# Design review: a minibinder for a Bacteroidota Rieske domain

The binder covers a surface made mostly of loops on a Rieske domain-containing protein from Bacteroidota. Proline and aromatic side chains lie there alongside positively charged arginine and lysines. The binder is a helical protein of 65 residues.

Target sequence: MLIKIANSPEEINFNGEGIALVTLAGKQICIIRNGDNYYACSATCPHASGDLAKGYIDVLGNIVCPVHQYKFNLKNGRHTGGEPYFLKTYQVQNQKDGIFLII

Starting binder: MKEEILRKIEEVRPELTDETIGELMNMVFDAIEESPELKEELEEIAYYEPNPEIGEGIERVAESQ

Backbone model:
């Protein structure tokens, strides 16, 4: 299902870490801007339910949970340390007519 | 949904990568969201899964839902 979340990137309220929290269809989702790329994931850390919207993006492009510093690859959702935690990810499309999320 | 997950497991098990296991886990997330009754079936699939990365991943996703 394709959902338009903004008419342009400027409409998204990214914080100083490049993370924005949106609620869509009852889900809390982080939208992440890192360089020229956009990513999306569940706002709930799969380790201990920490709030990923309050985390940050490290130099390798991973989202880092502020509670226990667990890191997840935004392209595939995998925990970078090899533990069997997976973060739900969503595809983001940045088009001329808007920013879209595939749920 | 169960059938699609079983097919994906068979597809990725021989050459598991970070990308393919991530795709599989996103399918598991979606399946439980759409059909919560599948949680028990997926937990059983995970229990008998010979590849521990796949099995533990499915188990962890199902438990979180």
């Amino acid at each position: 299902m394709l959902i338009k979340i903004a008419n342009s990137p400027e409409e998204i309220n990214f914080n100083g870490e490049g993370i924005a929290l949106v609620t869509l269809a009852g889900k809390q989702i982080c939208i992440i801007r890192n360089g020229d790329n956009y990513y999306a994931c569940s706002a709930t850390c799969p380790h201990a339910s920490g709030d990923l919207a309050k985390g940050y993006i490290d130099v390798l492009g991973n989202i880092v949970c502020p509670v226990h510093q667990y890191k997840f690859n935004l392209k595939n959702g995998r925990h970078t340390g090899g533990e069997p935690y997976f973060l739900k990810t969503y595809q983001v499309q940045n088009q001329k007519d808007g920013i879209f999320l595939i749920i | 949904m169960k059938e699609e997950i079983l097919r994906k497991i068979e597809e990725v098990r021989p050459e598991l990568t970070d990308e393919t296991i991530g795709e599989l886990m996103n399918m598991v997330f979606d399946a439980i969201e759409e059909s919560p009754e599948l949680k028990e079936e997926l937990e059983e699939i995970a229990y008998y899964e010979p590849n521990p990365e796949i099995g533990e991943g499915i188990e962890r996703v199902a438990e979180s839902q």

Binder helix 2 runs past target R78, F86, K88, T89 and K27, while helix 4 meets target R78, P84 and Y85. All structures and binding outcomes here are computed, not measured. Each mutant is built on, and compared with, the working design, meaning the best one so far.

## 1. E19Q and F29M

Both substitutions are in binder helix 2, where E19 only grazes target N76 and F29 rests against target F86 and K88. Introduced together, they are a predicted improvement for binding, and the mutant becomes the working design.

Q19 brushes target K75 and N76, M29 keeps the phenylalanine's partners, and binder N26 gains a hydrogen bond to target K88. Flexible methionine may settle more easily here, but this mutant alone cannot divide the credit.

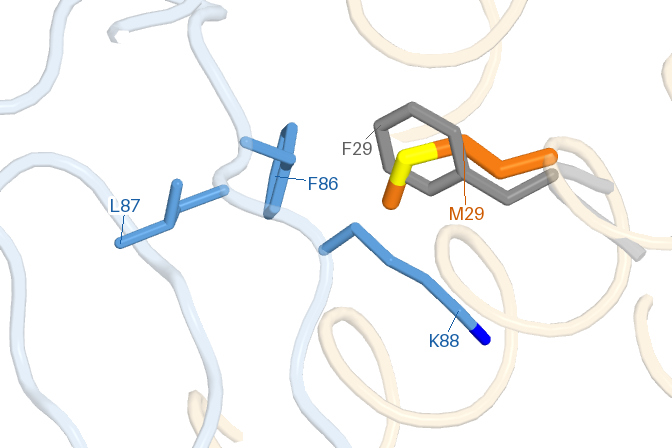
F29M beside target F86, L87 and K88, with the old side chain in gray, the new one in orange and target residues in blue. Here and below, any dashes link polar atoms that lie close in one sampled model; the discussion ignores those that don't recur across predictions.

## 2. E56W

Binder E56, in helix 4, lies against target P84. The E56W mutant is thought to be far less able to bind the target and is set aside.

It has no reliable modelled pose. Tryptophan often stacks well on proline, but its large ring may not fit where the slender glutamate does.

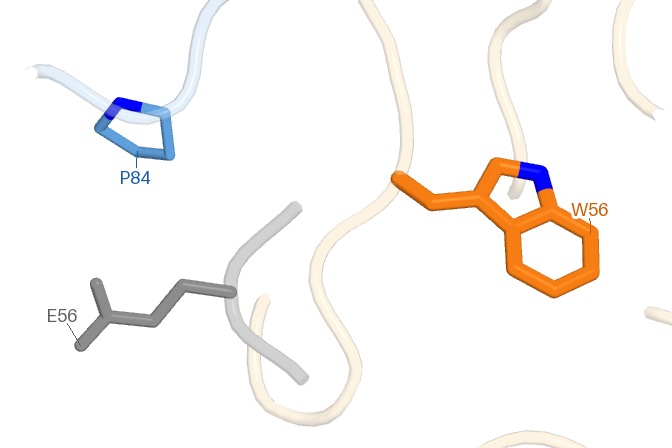
E56W, laid onto the earlier design's pose, near target P84.

## 3. I21V and N26D

In binder helix 2, I21 contacts target R78 and F86, while N26 hydrogen-bonds to target K88 and T89, including the T89 backbone. Against the target, this mutant is predicted to perform far worse than the working design.

Its placement is uncertain. Valine shortens a nonpolar contact, and aspartate lacks asparagine's ability to donate hydrogen bonds. Either could be responsible, and neither is kept.

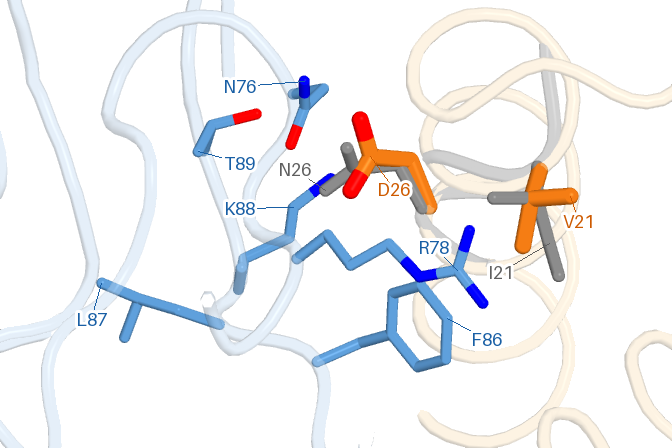
N26D and I21V, laid onto the earlier design's pose, with target N76, R78, F86, L87, K88 and T89.

## 4. N26S and D30E

Binder N26 bonds to target K88 and T89, and D30, a helical turn away, forms a salt bridge with target K88. Carrying N26S and D30E, the binder is predicted to be much weaker, so the working design stands.

No dependable binding arrangement emerges. Serine may be too short to replace the amide, while glutamate preserves the charge but could misplace it.

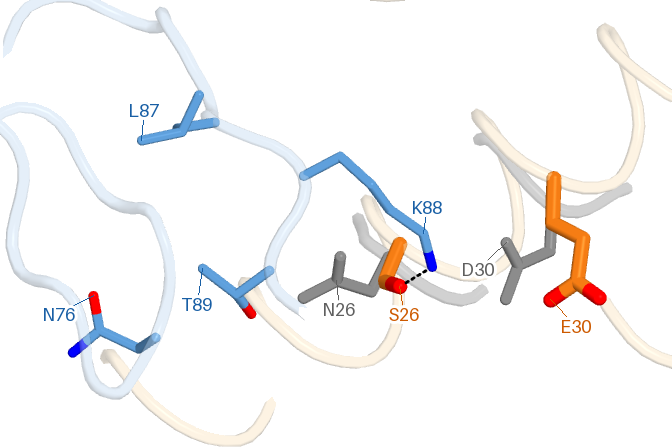
N26S and D30E with target N76, L87, K88 and T89.

## 5. D18E and R60N

Binder D18, in helix 2, lies against target R78 and forms a salt bridge with it. Binder R60, in helix 4, leans on target P84 and Y85 and hydrogen-bonds to the latter. In the model, this pair of substitutions sharply worsens binding and is dropped.

The mutant cannot be placed with confidence. Asparagine lacks arginine's reach, and a longer acid might disturb the salt bridge, but their effects cannot be separated.

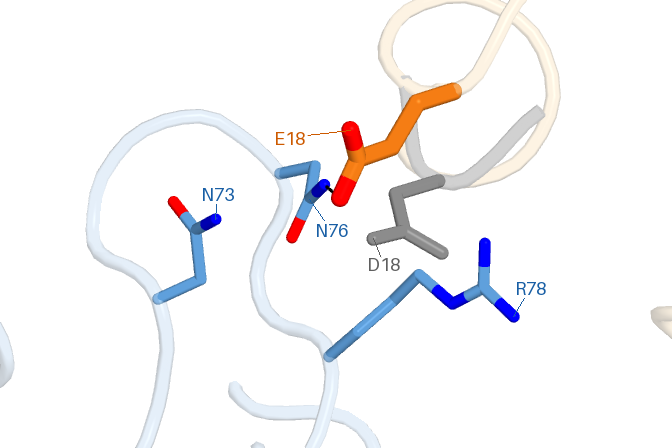
D18E near target N73, N76 and R78.

## 6. D18E and E53K

Binder D18 and E53, the latter in helix 4, both form salt bridges with target R78. Together, D18E and E53K are expected to lower affinity greatly, and neither is retained.

The modelled complex is unreliable. Lysine would put a positive charge beside the target's arginine, a plausible source of repulsion. Because D18E again has a companion, its own effect remains unknown.

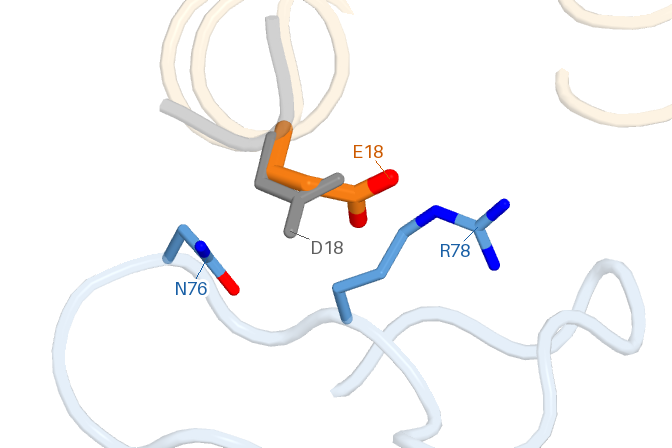
D18E beside target N76 and R78.

## 7. G22Q

Binder G22, in helix 2, makes only glancing contact with target N76 and F86. Introduced into this binder, G22Q is a large predicted setback and is not kept.

No convincing pose is found. Glutamine generally suits a helix better than glycine, so the likely problem is space: having no side chain here may let the helix lie close to the target.

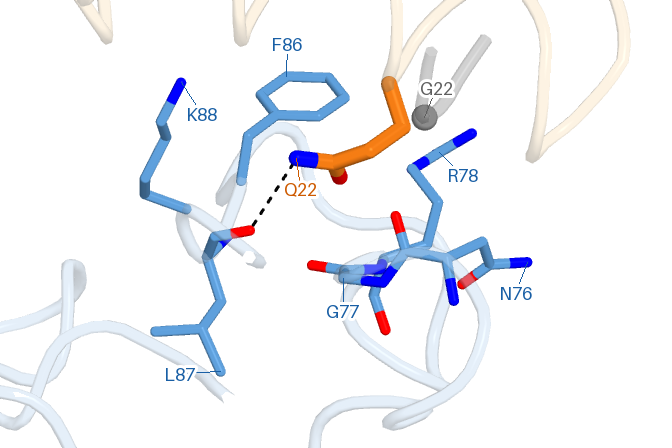
G22Q among target N76, G77, R78, F86, L87 and K88.

## 8. G22Y and R60F

Binder G22 sits near target N76 and F86, and binder R60 contacts target P84 and Y85. The mutant with both aromatic substitutions is thought to be far less able to bind, leaving the working design unchanged.

Its position on the target is unresolved. Tyrosine could crowd the space that seems too tight for glutamine, although the loss of arginine may matter as much.

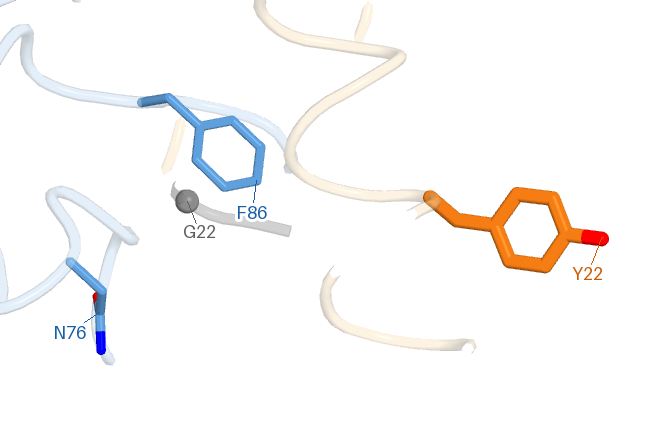
G22Y, laid onto the earlier design's pose, near target N76 and F86.

## 9. N26S

This time binder N26, with its hydrogen bonds to target K88 and T89, changes alone. Against the target, the mutant is predicted to perform far worse than the working design and is discarded.

S26 still bonds to target K88 but loses T89, backbone included. This suggests that reaching T89 is asparagine's main contribution. N26S could also account for the result of mutant 4, leaving D30E unjudged.

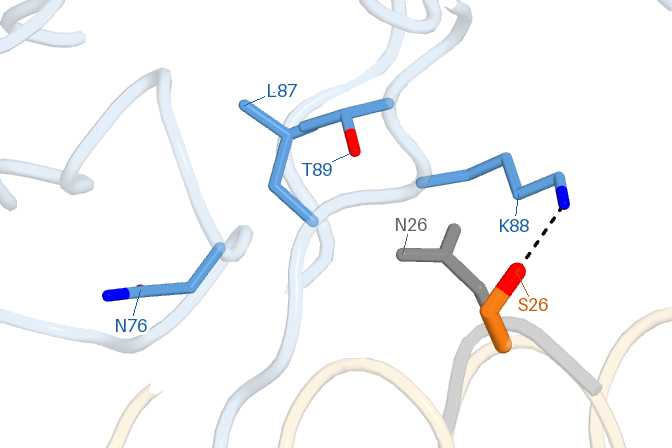
N26S with target N76, L87, K88 and T89.

## 10. R60F

Binder R60 lies along target P84 and Y85, with a hydrogen bond to the tyrosine. Carrying R60F alone, the binder is predicted to be much weaker than the working design, which stays in place.

The model gives no trustworthy pose. Phenylalanine might seem a natural partner for these rings, but it probably cannot reproduce the fit of arginine's long, flexible chain and charged tip.

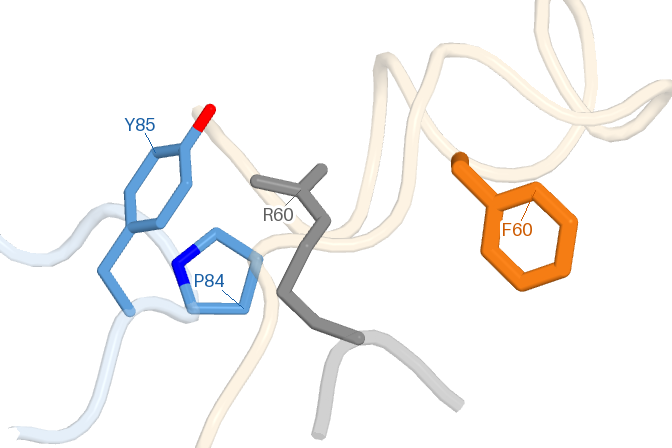
R60F, laid onto the earlier design's pose, near target P84 and Y85.

## 11. M29G and Q65L

Binder M29 rests on target F86 and K88, whereas Q65, in the binder's terminal loop, has no lasting target contact. The pair substantially worsens computed binding and is not carried forward.

The docking is uncertain. Glycine removes a contacting side chain and can loosen a helix, making M29G the likelier cause, though it is not tested alone.

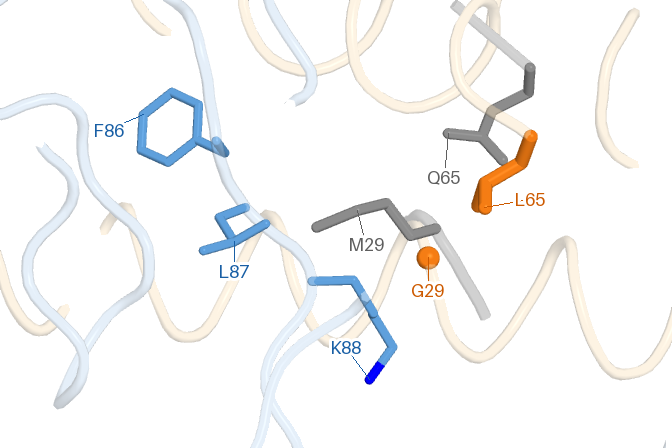
M29G and Q65L, with target F86, L87 and K88 drawn.

## 12. M29Y

The same binder methionine, packed against target F86 and K88, now becomes tyrosine. M29Y is expected to raise affinity, and the mutant becomes the working design.

Y29 lies against target K88 and hydrogen-bonds to the backbone of target F86, while binder N26 loses its bond to K88. Tyrosine probably gains by pairing a broad packing surface with a hydroxyl that neither methionine nor phenylalanine offers.

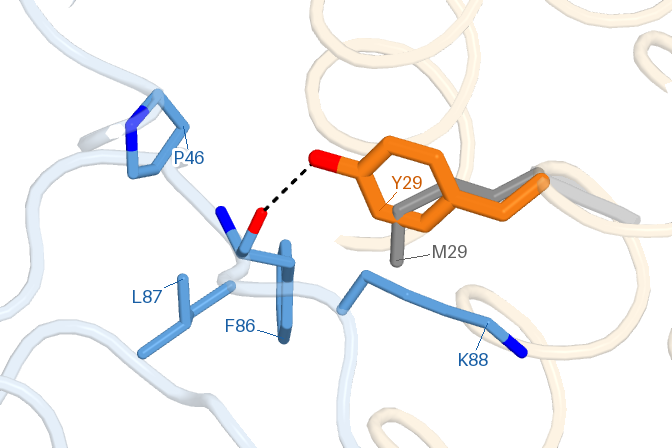
M29Y with target P46, F86, L87 and K88.

## 13. Y29K

Binder Y29 contacts target K88 and bonds to the target backbone at F86. Introduced here, lysine is a major predicted setback for binding, so tyrosine stays.

No credible pose results. Lysine gives up the ring and hydroxyl and brings a positive charge near target K88. Since methionine is tolerated without either feature, the charge may be the greater problem.

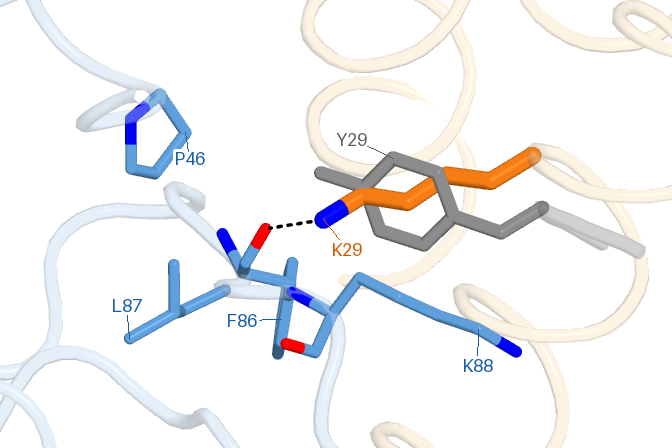
Y29K with target P46, F86, L87 and K88.

## 14. R60D

In the current working design, binder R60 still lies against target P84 and Y85, though without the earlier hydrogen bond. The R60D mutant is thought to be far less able to bind and is set aside.

Its placement is doubtful. Aspartate both shortens the side chain and reverses its charge. Taken with the phenylalanine and asparagine mutants, this suggests a need for arginine's reach, its charge or both.

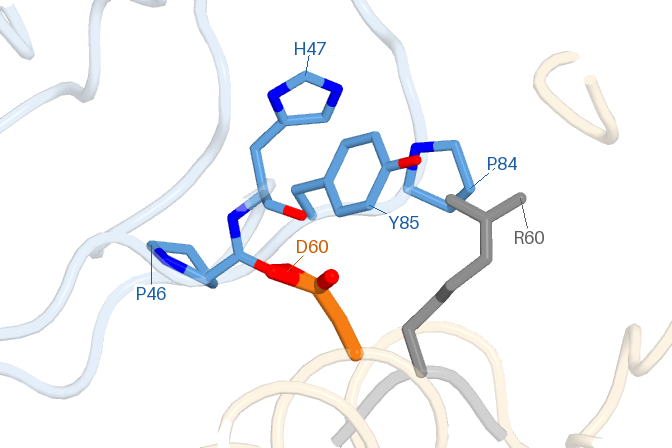
R60D near target P46, H47, P84 and Y85.

## 15. E53L

Binder E53, in helix 4, forms a salt bridge with target R78. Against the target, the E53L mutant is predicted to perform better than the working design and replaces it.

L53 nestles against target R78, P84 and F86, while binder I21 loses its contact with R78. Covering this largely nonpolar patch probably outweighs the lost salt bridge, especially as binder D18 still pairs with the arginine.

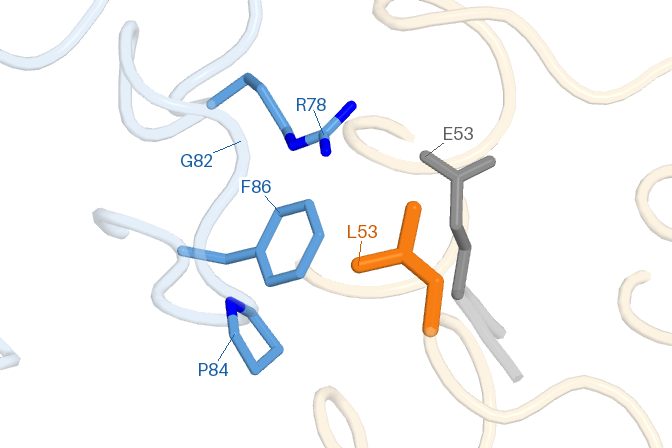
E53L among target R78, G82, P84 and F86.

## 16. N26D and E56D

Binder N26 hydrogen-bonds to target T89, including its backbone, and binder E56 rests on target P84. Carrying both aspartates, the binder is predicted to be much weaker, and neither is kept.

No well-defined complex is obtained. D26 cannot donate hydrogen bonds as the amide can, and D56 may fall short of the proline. N26D also appears in mutant 3, which makes it a suspect without isolating it.

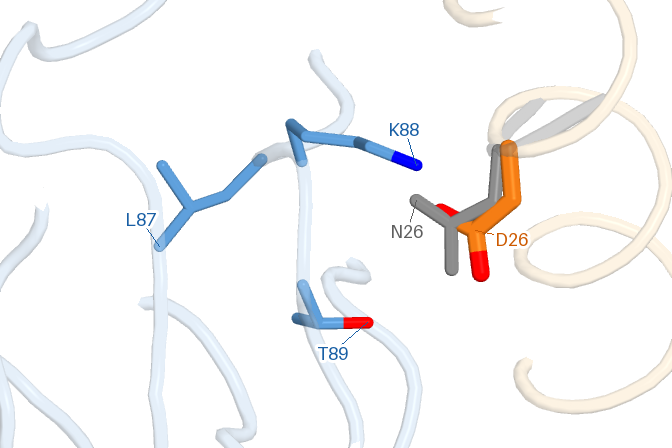
N26D, laid onto the earlier design's pose, with target L87, K88 and T89.

## 17. Q19E

Binder Q19 lightly touches target K75 and N76, and this substitution restores the starting glutamate. Q19E leaves predicted binding about the same, and the working design keeps glutamine.

E19 just brushes target N76. The position seems peripheral, which points to F29M as the source of the gain in mutant 1, although the binder has changed elsewhere since.

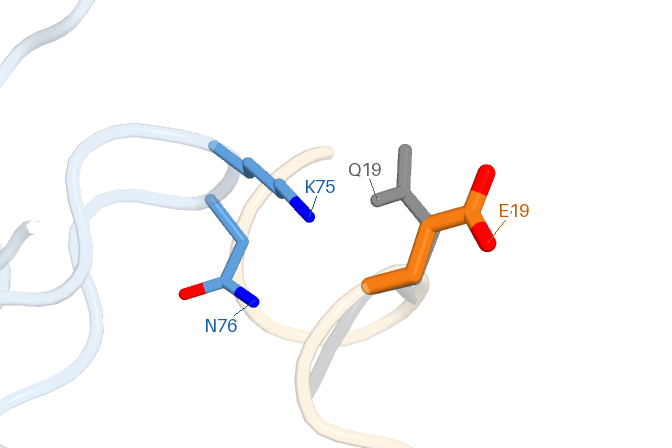
Q19E near target K75 and N76.

## The resulting design

The best design overall is mutant 15, which differs from the start by E19Q, F29Y and E53L. It is predicted to bind far better than the starting binder, and its interface is modelled with confidence.

Final binder: MKEEILRKIEEVRPELTDQTIGELMNMVYDAIEESPELKEELEEIAYYEPNPLIGEGIERVAESQ

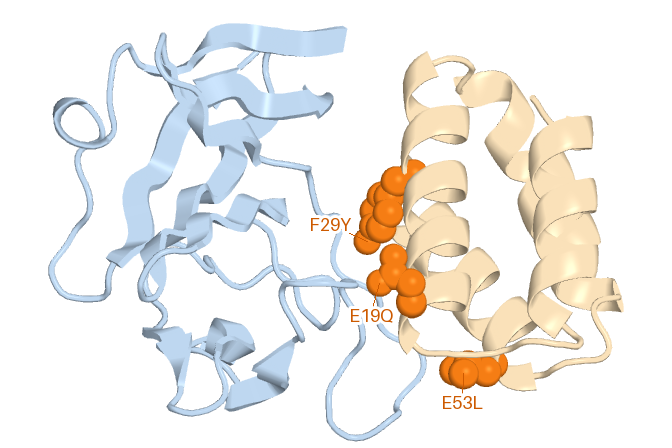
The whole final complex, with the target in pale blue, the binder in pale orange and side chains that differ from the start as orange spheres.

## What this target wants

The predictions favor nonpolar cover over target P84 and F86, supported by well-placed hydrogen bonds. Binder I21, M25 and L53 gather on target F86, with leucine preferred to glutamate at 53. Binder position 29 does best with tyrosine, which reaches the target backbone, and 26 with asparagine, which reaches target T89. Glycine at binder 22, glutamate at 56 and arginine at 60 are favored over every replacement tried, while 19 accepts glutamine or glutamate.

Binder D18, D30 and E33 pair with target R78, K88 and K27, respectively. Acids suit these sites in the model, though none is changed alone.

The predictions argue against added bulk at binder 22, serine at 26, lysine at 29, tryptophan at 56, and phenylalanine or aspartate at 60. Aspartate at 26, glycine at 29 and lysine at 53 also warrant caution, on evidence from paired substitutions only.